# Varying a nanobody against barstar

The target is a barstar from Testudinibacter, an inhibitor of the ribonuclease barnase, and the sequence used may represent one domain of the protein. The site spans a helical face, where leucines and isoleucines lie among acidic side chains, and the neighbouring strand near the C-terminus.

Target sequence: MEIVLNGDNISCETDFYNELCSQNPDFGFYFGRNLSALKDYIGLLDGYTIKWLNHNRSKNKLMGDYDKIINIFLDRNENILKKELGEHRIINLILC

Starting nanobody, 113 residues: EVQLVESGGGVVQPGGSLRLSCVASRIIVSNYQMAWYRQTPGNQRDWLATILFGDRTAYADSVKGRFTVSRDNAKNTVYLQMNSLRPEDTALYYCRDIGEGYWGQGTLVTVSS

In silico complex, binder last:
């Protein structure tokens, strides 16, 4: 499964969740659209390919929130690898 | 299409060291999470090490403390530094991009006395 985040459309944390949720119905109505909710739900993205186009534009506008979002993905991938849960579950994040 | 070219394999005595290189073309390695695997004949490829963004790394228990993955974004290259090599490390070593999922051709490491 593939998600394409258009970095030109992501100027704040809310924009990130809008881009993400528009392409992944598994997050559902009760997803809280904040960093804590993303952390709780991140496992639903296992095995996805996520292409973040023009990510530097998003990074510049998100400032510190950009790194917090990226770290949630990295923490999940690190946990998958360290616990040997299966390499196929890695979230394939590509920063374009 | 993506090409990954591994090099640096060879014959080394137990306890020795080698550094493997994986040079990428048509992708920018800094945009990807990158991994090293190895394979012996008749077996599946075994995951060894992954380098994530921000230079975070993870290792299989069998190589933790002996192998180090790193990258040089200016050279578009990923490295695997292998220390304290053992005969069971003898294998064909592959790098892989975590994203598009391409494999290199592999580089052979033989550890024998």
């Amino acid at each position: 499964m593939e998600i394409v985040l258009n970095g030109d459309n992501i100027s704040c944390e809310t924009d990130f969740y809008n881009e993400l949720c528009s392409q992944n119905p598994d997050f559902g109505f009760y997803f809280g659209r904040n960093l804590s909710a993303l952390k709780d739900y991140i496992g639903l993205l296992d095995g996805y390919t996520i292409k973040w186009l023009n990510h530097n534009r998003s990074k510049n506008k998100l400032m510190g929130d950009y790194d917090k979002i990226i770290n949630i993905f990295l923490d999940r991938n690190e946990n998958i690898l360290k616990k040997e849960l299966g390499e196929h579950r890695i979230i394939n994040l590509i920063l374009c | 299409e993506v090409q990954l070219v591994e090099s640096g394999g060879g014959v080394v005595q137990p306890g020795g060291s080698l550094r493997l290189s994986c040079v990428a073309s048509r992708i920018i390695v800094s945009n990807y999470q990158m991994a090293w695997y190895r394979q012996t004949p008749g077996n599946q490829r075994d995951w060894l090490a992954t380098i994530l963004f921000g230079d975070r790394t993870a290792y299989a228990d069998s190589v933790k403390g002996r192998f180090t993955v790193s990258r040089d974004n200016a050279k578009n290259t990923v490295y695997l530094q292998m220390n304290s090599l053992r005969p069971e490390d003898t294998a064909l070593y592959y790098c892989r991009d975590i994203g598009e999922g391409y494999w290199g051709q592999g580089t052979l490491v033989t550890v024998s006395s």

Residues are numbered sequentially along each chain, not by an antibody scheme. All structures and outcomes here are computed, and none has been confirmed by experiment.

In the starting model, the nanobody's CDR1 lay along the target's Ile91 to Leu95, CDR2 covered the helix bearing Leu74, and CDR3 reached Ile90 and Lys51. Framework residues met the target's Leu81 and Glu87. Each variant was made from the current lead, initially this starting design, and compared with it.

## 1. Tyr32 to Asp

Changing Tyr32 to Asp in CDR1 sharply lowered predicted affinity. The tyrosine had rested against the target's Ile94, whereas the variant could not be placed on the target reliably. A short, charged side chain is presumably a poor substitute for a broad ring beside an isoleucine.

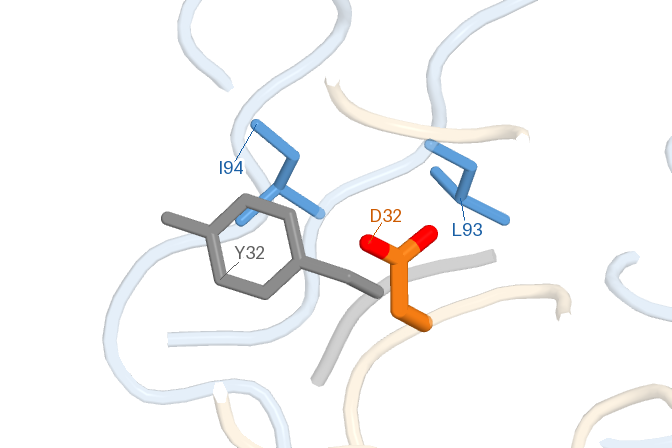
Tyr32 to Asp near the target's Leu93 and Ile94, with the old side chain in gray, the new one in orange and target residues in blue. The close-ups each come from a single predicted structure, whose polar contacts are dashed; the text follows the consensus of the predictions, so the two can differ.

## 2. Phe53 to Leu and Arg56 to Phe

Carrying Phe53 to Leu and Arg56 to Phe in CDR2, the nanobody was predicted to be a much weaker binder. Phe53 had sat against the target's Leu74, Leu93 and Leu95. Arg56 had lain across the target's Leu74, hydrogen bonding to Asn71 and forming salt bridges with Asp75 and Glu78. No dependable model of the complex emerged. Phenylalanine cannot replace those polar bonds, although this pair alone could not assign the blame.

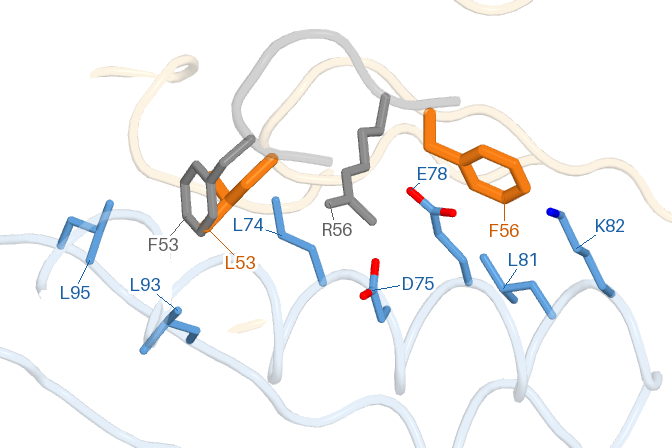
Phe53 to Leu and Arg56 to Phe, shown with the target's Leu74, Asp75, Glu78, Leu93 and Leu95.

## 3. Gln33 to Pro

Once Gln33 was changed to Pro, the modelled interaction was severely undermined. This CDR1 glutamine had linked the target's helix and strand region through hydrogen bonds to Asn77 and the backbone of Ile91. Proline lacks that amide side chain and constrains the backbone, either of which might explain why the variant found no convincing position.

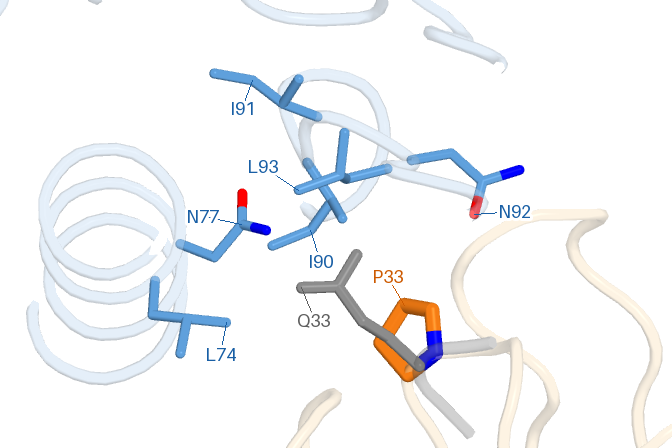
Gln33 to Pro near the target's Asn77 and Ile91.

## 4. Tyr32 to Ile

With Tyr32 changed to Ile, the nanobody was expected to bind far worse, and its placement was again uncertain. Isoleucine is a reasonable chemical partner for the target's Ile94, so hydrophobicity alone was apparently insufficient. Taken with the aspartate, this suggested that the size or flat shape of the tyrosine mattered.

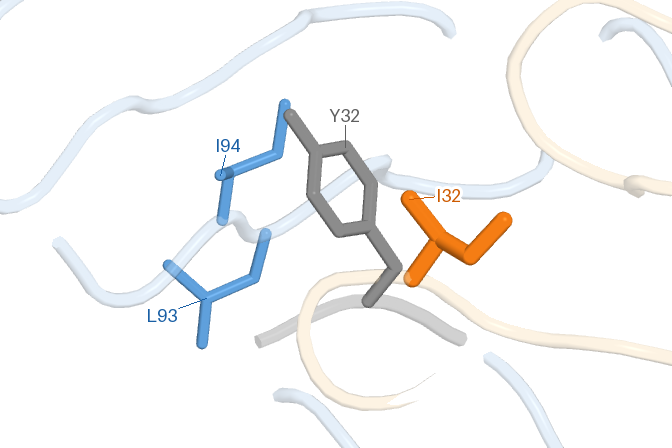
Tyr32 to Ile beside the target's Leu93 and Ile94.

## 5. Phe53 to Tyr and Gly99 to Lys

The variant combining Phe53 to Tyr with Gly99 to Lys was predicted to bind much more weakly than the current lead. It gave no trustworthy arrangement to inspect. The first substitution added a hydroxyl where the phenylalanine had met three target leucines. The second put a long, charged side chain in CDR3, where glycine had only grazed the target's Thr49, Asn92 and Ile94. Either could have been responsible.

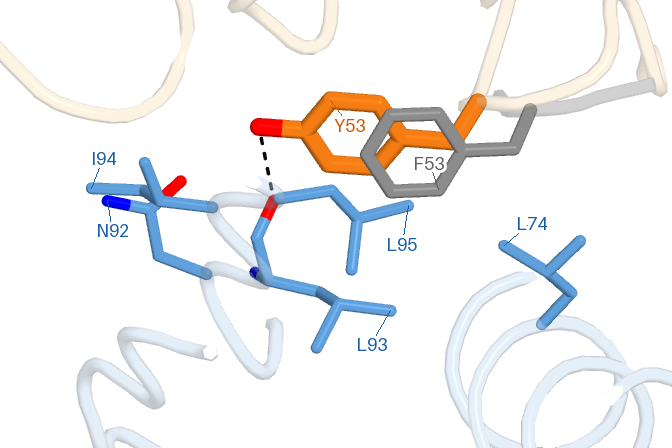
Phe53 to Tyr among the target's Leu74, Leu93 and Leu95.

## 6. Asn31 to His and Phe53 to Leu

No net effect on affinity was expected from Asn31 to His together with Phe53 to Leu. In CDR1, Asn31 had packed against the target's Leu95 and bonded to its backbone through both main chain and side chain. Histidine kept a hydrogen bond to that backbone but lost the main-chain pairing and the packing. The binder's Leu53 met the same target leucines as the phenylalanine, and its Leu52 gained the target's Leu81. The starting design remained the current lead.

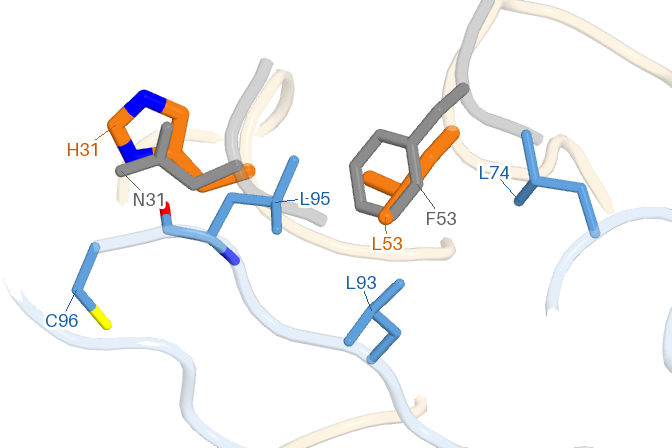
Asn31 to His and Phe53 to Leu, shown with the target's Leu74, Leu93, Leu95 and Cys96.

## 7. Arg56 to Thr

As a result of Arg56 to Thr, computed affinity fell steeply, leaving the binding geometry unresolved. Threonine is uncharged and much too short to span the target's Asn71, Asp75 and Glu78 as arginine had. Because it was the only substitution, it pointed to a real dependence on a long, basic side chain at this acidic patch.

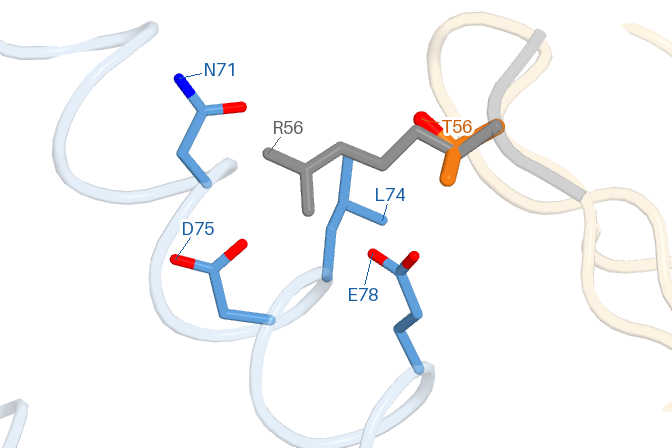
Arg56 to Thr, overlaid on the earlier design's pose, with the target's Asn71, Leu74, Asp75 and Glu78.

## 8. Gly99 to Asp

Carrying Gly99 to Asp, the nanobody was probably a far weaker binder, with no reliable fit predicted. The glycine's faint contact with the target's Thr49, Asn92 and Ile94 did not account for so large a loss. There may be little room for a side chain here, or CDR3 may need a conformation that glycine adopts easily.

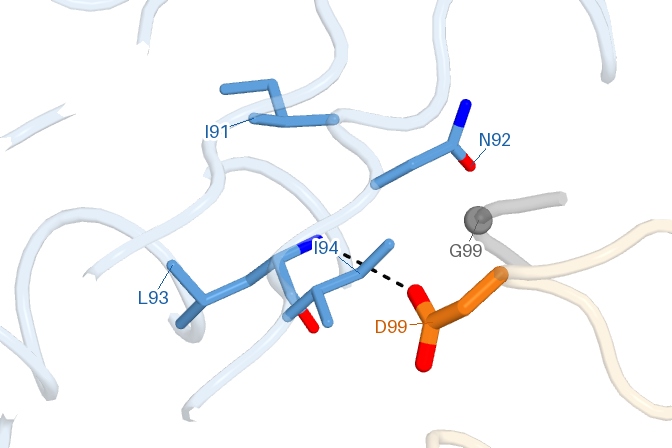
Gly99 to Asp near the target's Asn92 and Ile94.

## 9. Phe53 to Leu

Once Phe53 to Leu was made alone, the predicted interaction was strengthened, and this variant became the current lead. Leucine kept the contacts with the target's Leu74, Leu93 and Leu95, while the framework's Trp47 gained packing against the target's Glu87. With the partners at position 53 unchanged, a better fit of the smaller side chain is only an inference. In hindsight, Phe56 was the likely liability in variant 2, and His31 probably cancelled the gain in variant 6.

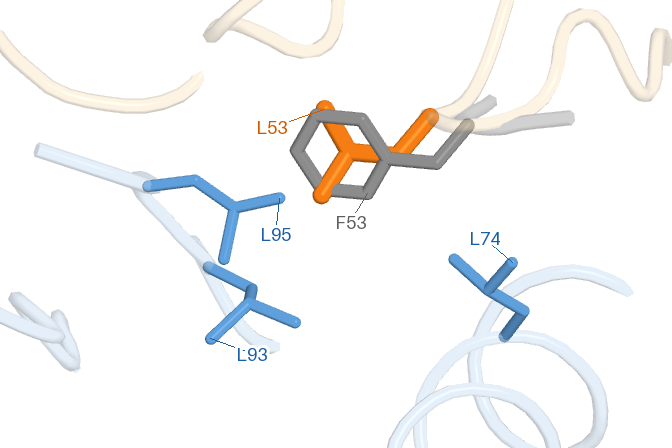
Phe53 to Leu against the target's Leu74, Leu93 and Leu95.

## 10. Thr50 to Val and Ile98 to Ser

With Thr50 to Val in CDR2 and Ile98 to Ser in CDR3, the nanobody ended up binding far worse in the prediction. Thr50 had touched the target's Leu81, and in the starting model Ile98 had packed against the target's Ile90. Valine keeps threonine's shape without its hydroxyl, while serine gives up most of isoleucine's greasy surface. No credible complex was obtained, and the two effects could not be separated.

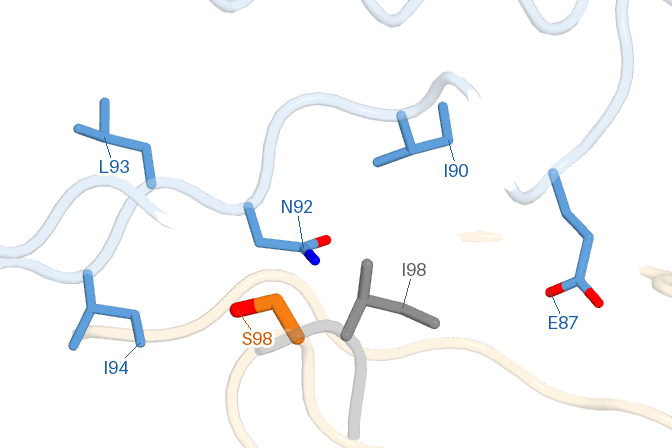
Ile98 to Ser near the target's Ile90 and Asn92.

## 11. Gly54 to Leu

The Gly54 to Leu variant was predicted to bind more tightly than the current lead, and replaced it. This CDR2 glycine had made no consistent contact, whereas leucine reached the target's Asp67, Ile70 and Leu74. It appeared to extend the hydrophobic patch begun by the binder's Leu53. That evidently outweighed the loss of packing between the binder's Trp47 and the target's Glu87, and between the binder's Leu52 and the target's Asn77.

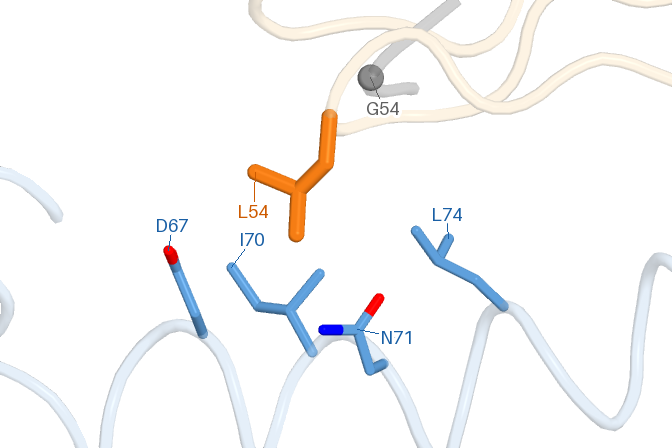
Gly54 to Leu beside the target's Asp67, Ile70 and Leu74.

## 12. Arg56 to Lys and Ile98 to Leu

The computed effect of Arg56 to Lys with Ile98 to Leu was detrimental. Lysine kept the packing on the target's Leu74 and the salt bridge to Asp75, but lost the bonds to Asn71 and Glu78. The binder's Leu98 gained a backbone hydrogen bond to the target's Asn92, and its Leu52 regained the target's Asn77. The lysine was the likelier cause, since one amino group cannot engage as many partners as arginine's broad guanidinium.

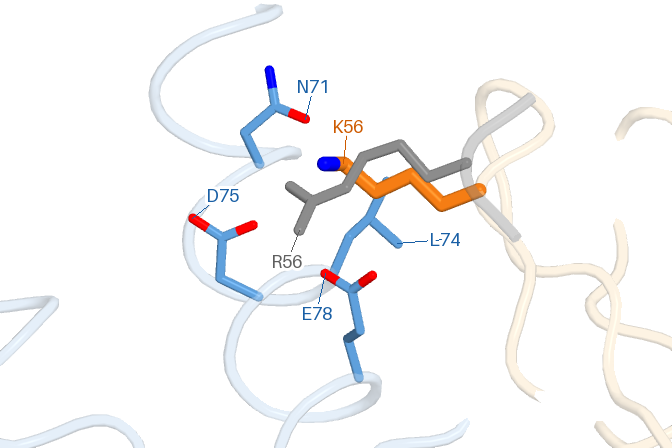
Arg56 to Lys facing the target's Asn71, Leu74, Asp75 and Glu78.

## 13. Leu53 to Trp

Changing Leu53 to Trp caused a large drop in predicted affinity. In the current lead, the leucine nestled among the target's Ile70, Leu74, Leu93 and Leu95. The variant could not be docked with any certainty. The indole was probably too bulky for this patch, consistent with the earlier preference for leucine over phenylalanine.

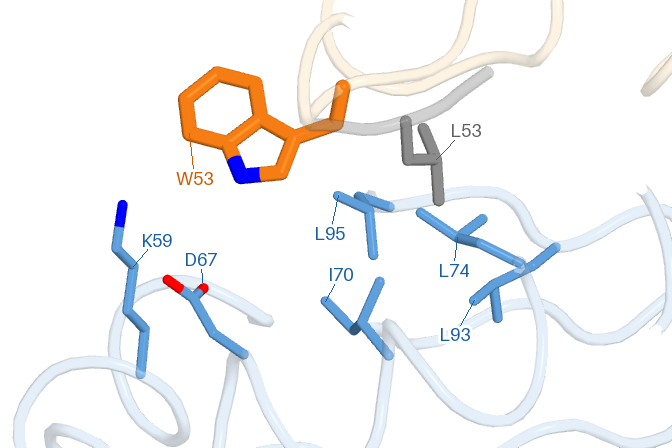
Leu53 to Trp, overlaid on the earlier design's pose, with the target's Ile70, Leu74, Leu93 and Leu95.

## 14. Ala58 to Val and Ile98 to Leu

Carrying Ala58 to Val and Ile98 to Leu, the nanobody was predicted to be a stronger binder, and both substitutions entered the current lead. In CDR2, alanine had reached only the target's Leu81, while valine also packed against Glu78 and Lys82, whose side chains have nonpolar stems. The binder's Leu52 picked up the target's Leu74, and its Leu98 merely brushed the target's Asn92. The contacts made valine the more plausible contributor, but neither substitution was tested alone.

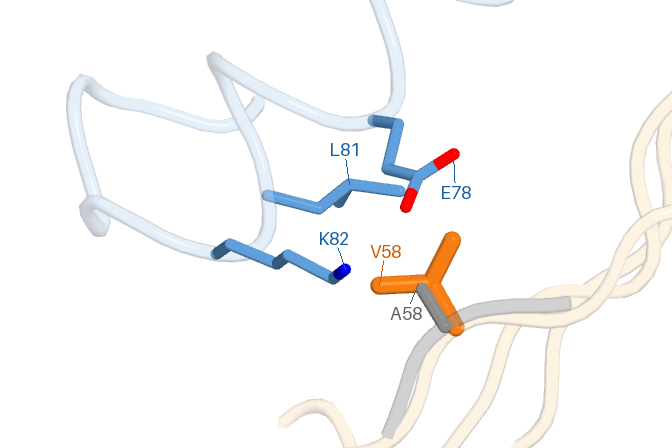
Ala58 to Val against the target's Glu78, Leu81 and Lys82.

## 15. Val58 to Ser

Once Val58 was changed to Ser, the modelled interaction was weakened. Serine kept the target's Leu81 but no longer covered Glu78 or Lys82. New packing of the binder's Leu52 on the target's Asn77 and Glu78 did not compensate, nor did a backbone hydrogen bond from its Leu98 to the target's Asn92. This supported a role for valine's nonpolar bulk.

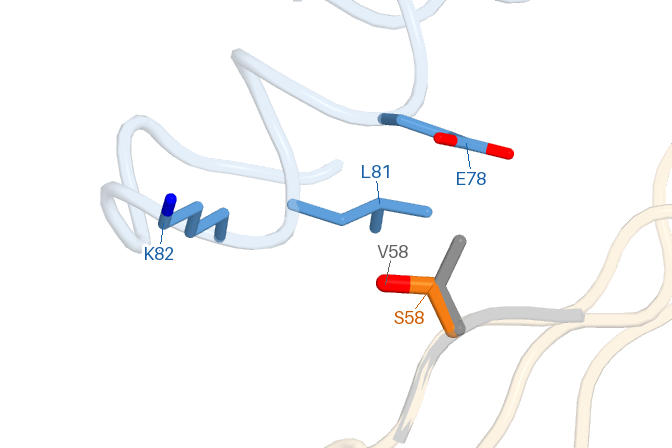
Val58 to Ser beside the target's Glu78, Leu81 and Lys82.

## 16. Leu53 to Val

With Leu53 shortened to Val, the nanobody was expected to bind worse. Valine still touched the target's Leu93 and Leu95 but fell short of Ile70 and Leu74. The binder's Leu54 traded the target's Leu74 for Leu95, and its Lys64 came close to the like-charged Lys82 of the target. Position 53 seemed to need enough reach to join strand and helix, without the bulk of a ring.

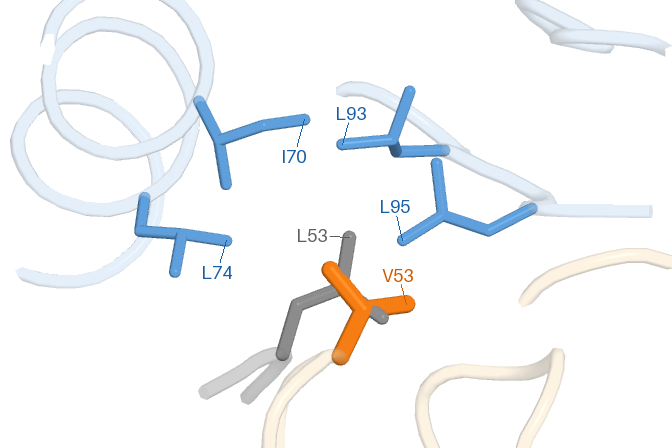
Leu53 to Val among the target's Ile70, Leu74, Leu93 and Leu95.

## 17. Leu52 to Phe

The Leu52 to Phe variant was predicted to bind far more weakly than the current lead. This CDR2 leucine had packed only on the target's Leu74, while phenylalanine also touched Asn77, Glu78 and Leu81. The added contacts did not explain the loss, though a rigid ring might crowd the helix or shield its polar groups from water.

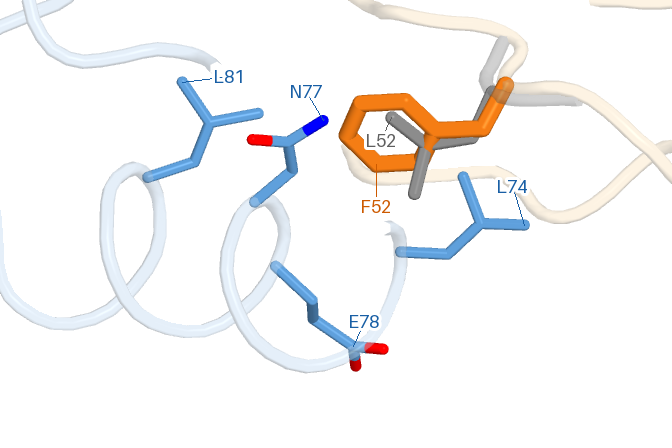
Leu52 to Phe against the target's Leu74, Asn77, Glu78 and Leu81.

## 18. Asn31 to Leu

The expected effect of Asn31 to Leu on affinity was unfavorable. Leucine still packed against the target's Leu95, but the hydrogen bonds to that backbone disappeared. The binder's Leu53 also lost the target's Ile70, and its Glu100 lost the salt bridge to the target's Lys51. As the histidine had hinted, asparagine probably held CDR1 in register with the strand.

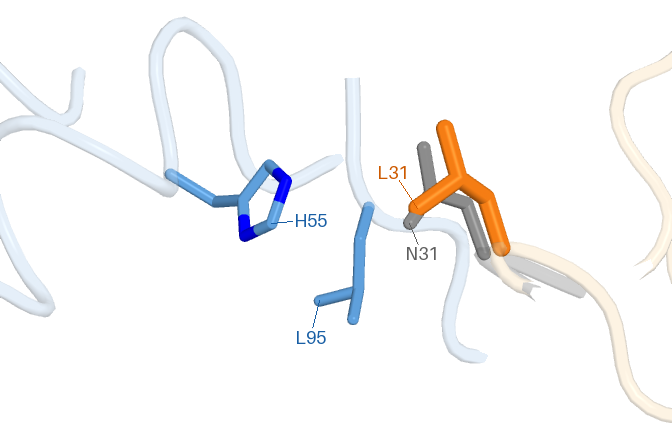
Asn31 to Leu near the target's His55 and Leu95.

## 19. Leu52 to Met and Val58 to Ser

As a result of Leu52 to Met and Val58 to Ser, predicted affinity decreased. Methionine spread over the target's Leu74, Asn77 and Glu78, while serine hydrogen bonded to Glu78 but gave up Leu81 and Lys82. The binder's Thr50 lost the target's Leu81, its Leu54 lost the target's Leu74, and its Lys64 again approached the target's Lys82. Serine had already been unfavorable alone, so the methionine's own effect remained unclear.

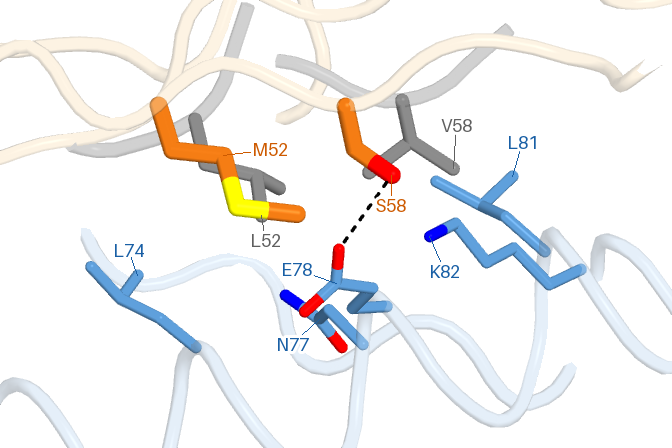
Leu52 to Met and Val58 to Ser, shown with the target's Leu74, Asn77, Glu78, Leu81 and Lys82.

## The final design and the target's preferences

The best design was variant 14, carrying Phe53 to Leu, Gly54 to Leu, Ala58 to Val and Ile98 to Leu. It was predicted to bind far better than the start, with a confidently modelled interface.

Final sequence: EVQLVESGGGVVQPGGSLRLSCVASRIIVSNYQMAWYRQTPGNQRDWLATILLLDRTVYADSVKGRFTVSRDNAKNTVYLQMNSLRPEDTALYYCRDLGEGYWGQGTLVTVSS

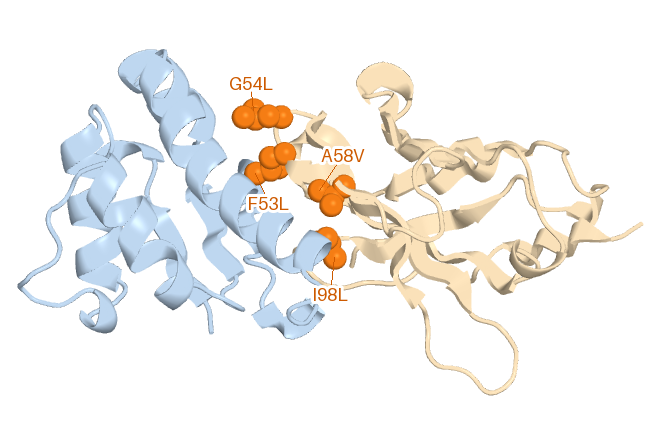
The final complex, with the target in pale blue, the nanobody in pale orange and side chains that differ from the start as orange spheres.

The predictions favored medium-sized aliphatic side chains in CDR2. Leucines at binder positions 52, 53 and 54 together covered the target's Ile70, Leu74, Leu93 and Leu95, and valine at 58 covered Leu81 and its neighbours. Around this core, they favored keeping the binder's Arg56 for the acidic helix face, Asn31 for the strand backbone, Gln33 for Asn77 and Ile91, Tyr32 over Ile94, and Gly99 in CDR3. The binder's Tyr37 and Glu100 also retained their bonds to the target's Glu87 and Lys51, but were never varied.

The predictions argued against larger rings at binder positions 52 and 53, shorter side chains at 53 and 58, aspartate at 99, and substitutions that gave up the polar bonds at 31, 33 or 56. In these models, well-fitted hydrophobic packing with its polar border intact mattered more than simply touching more of the target.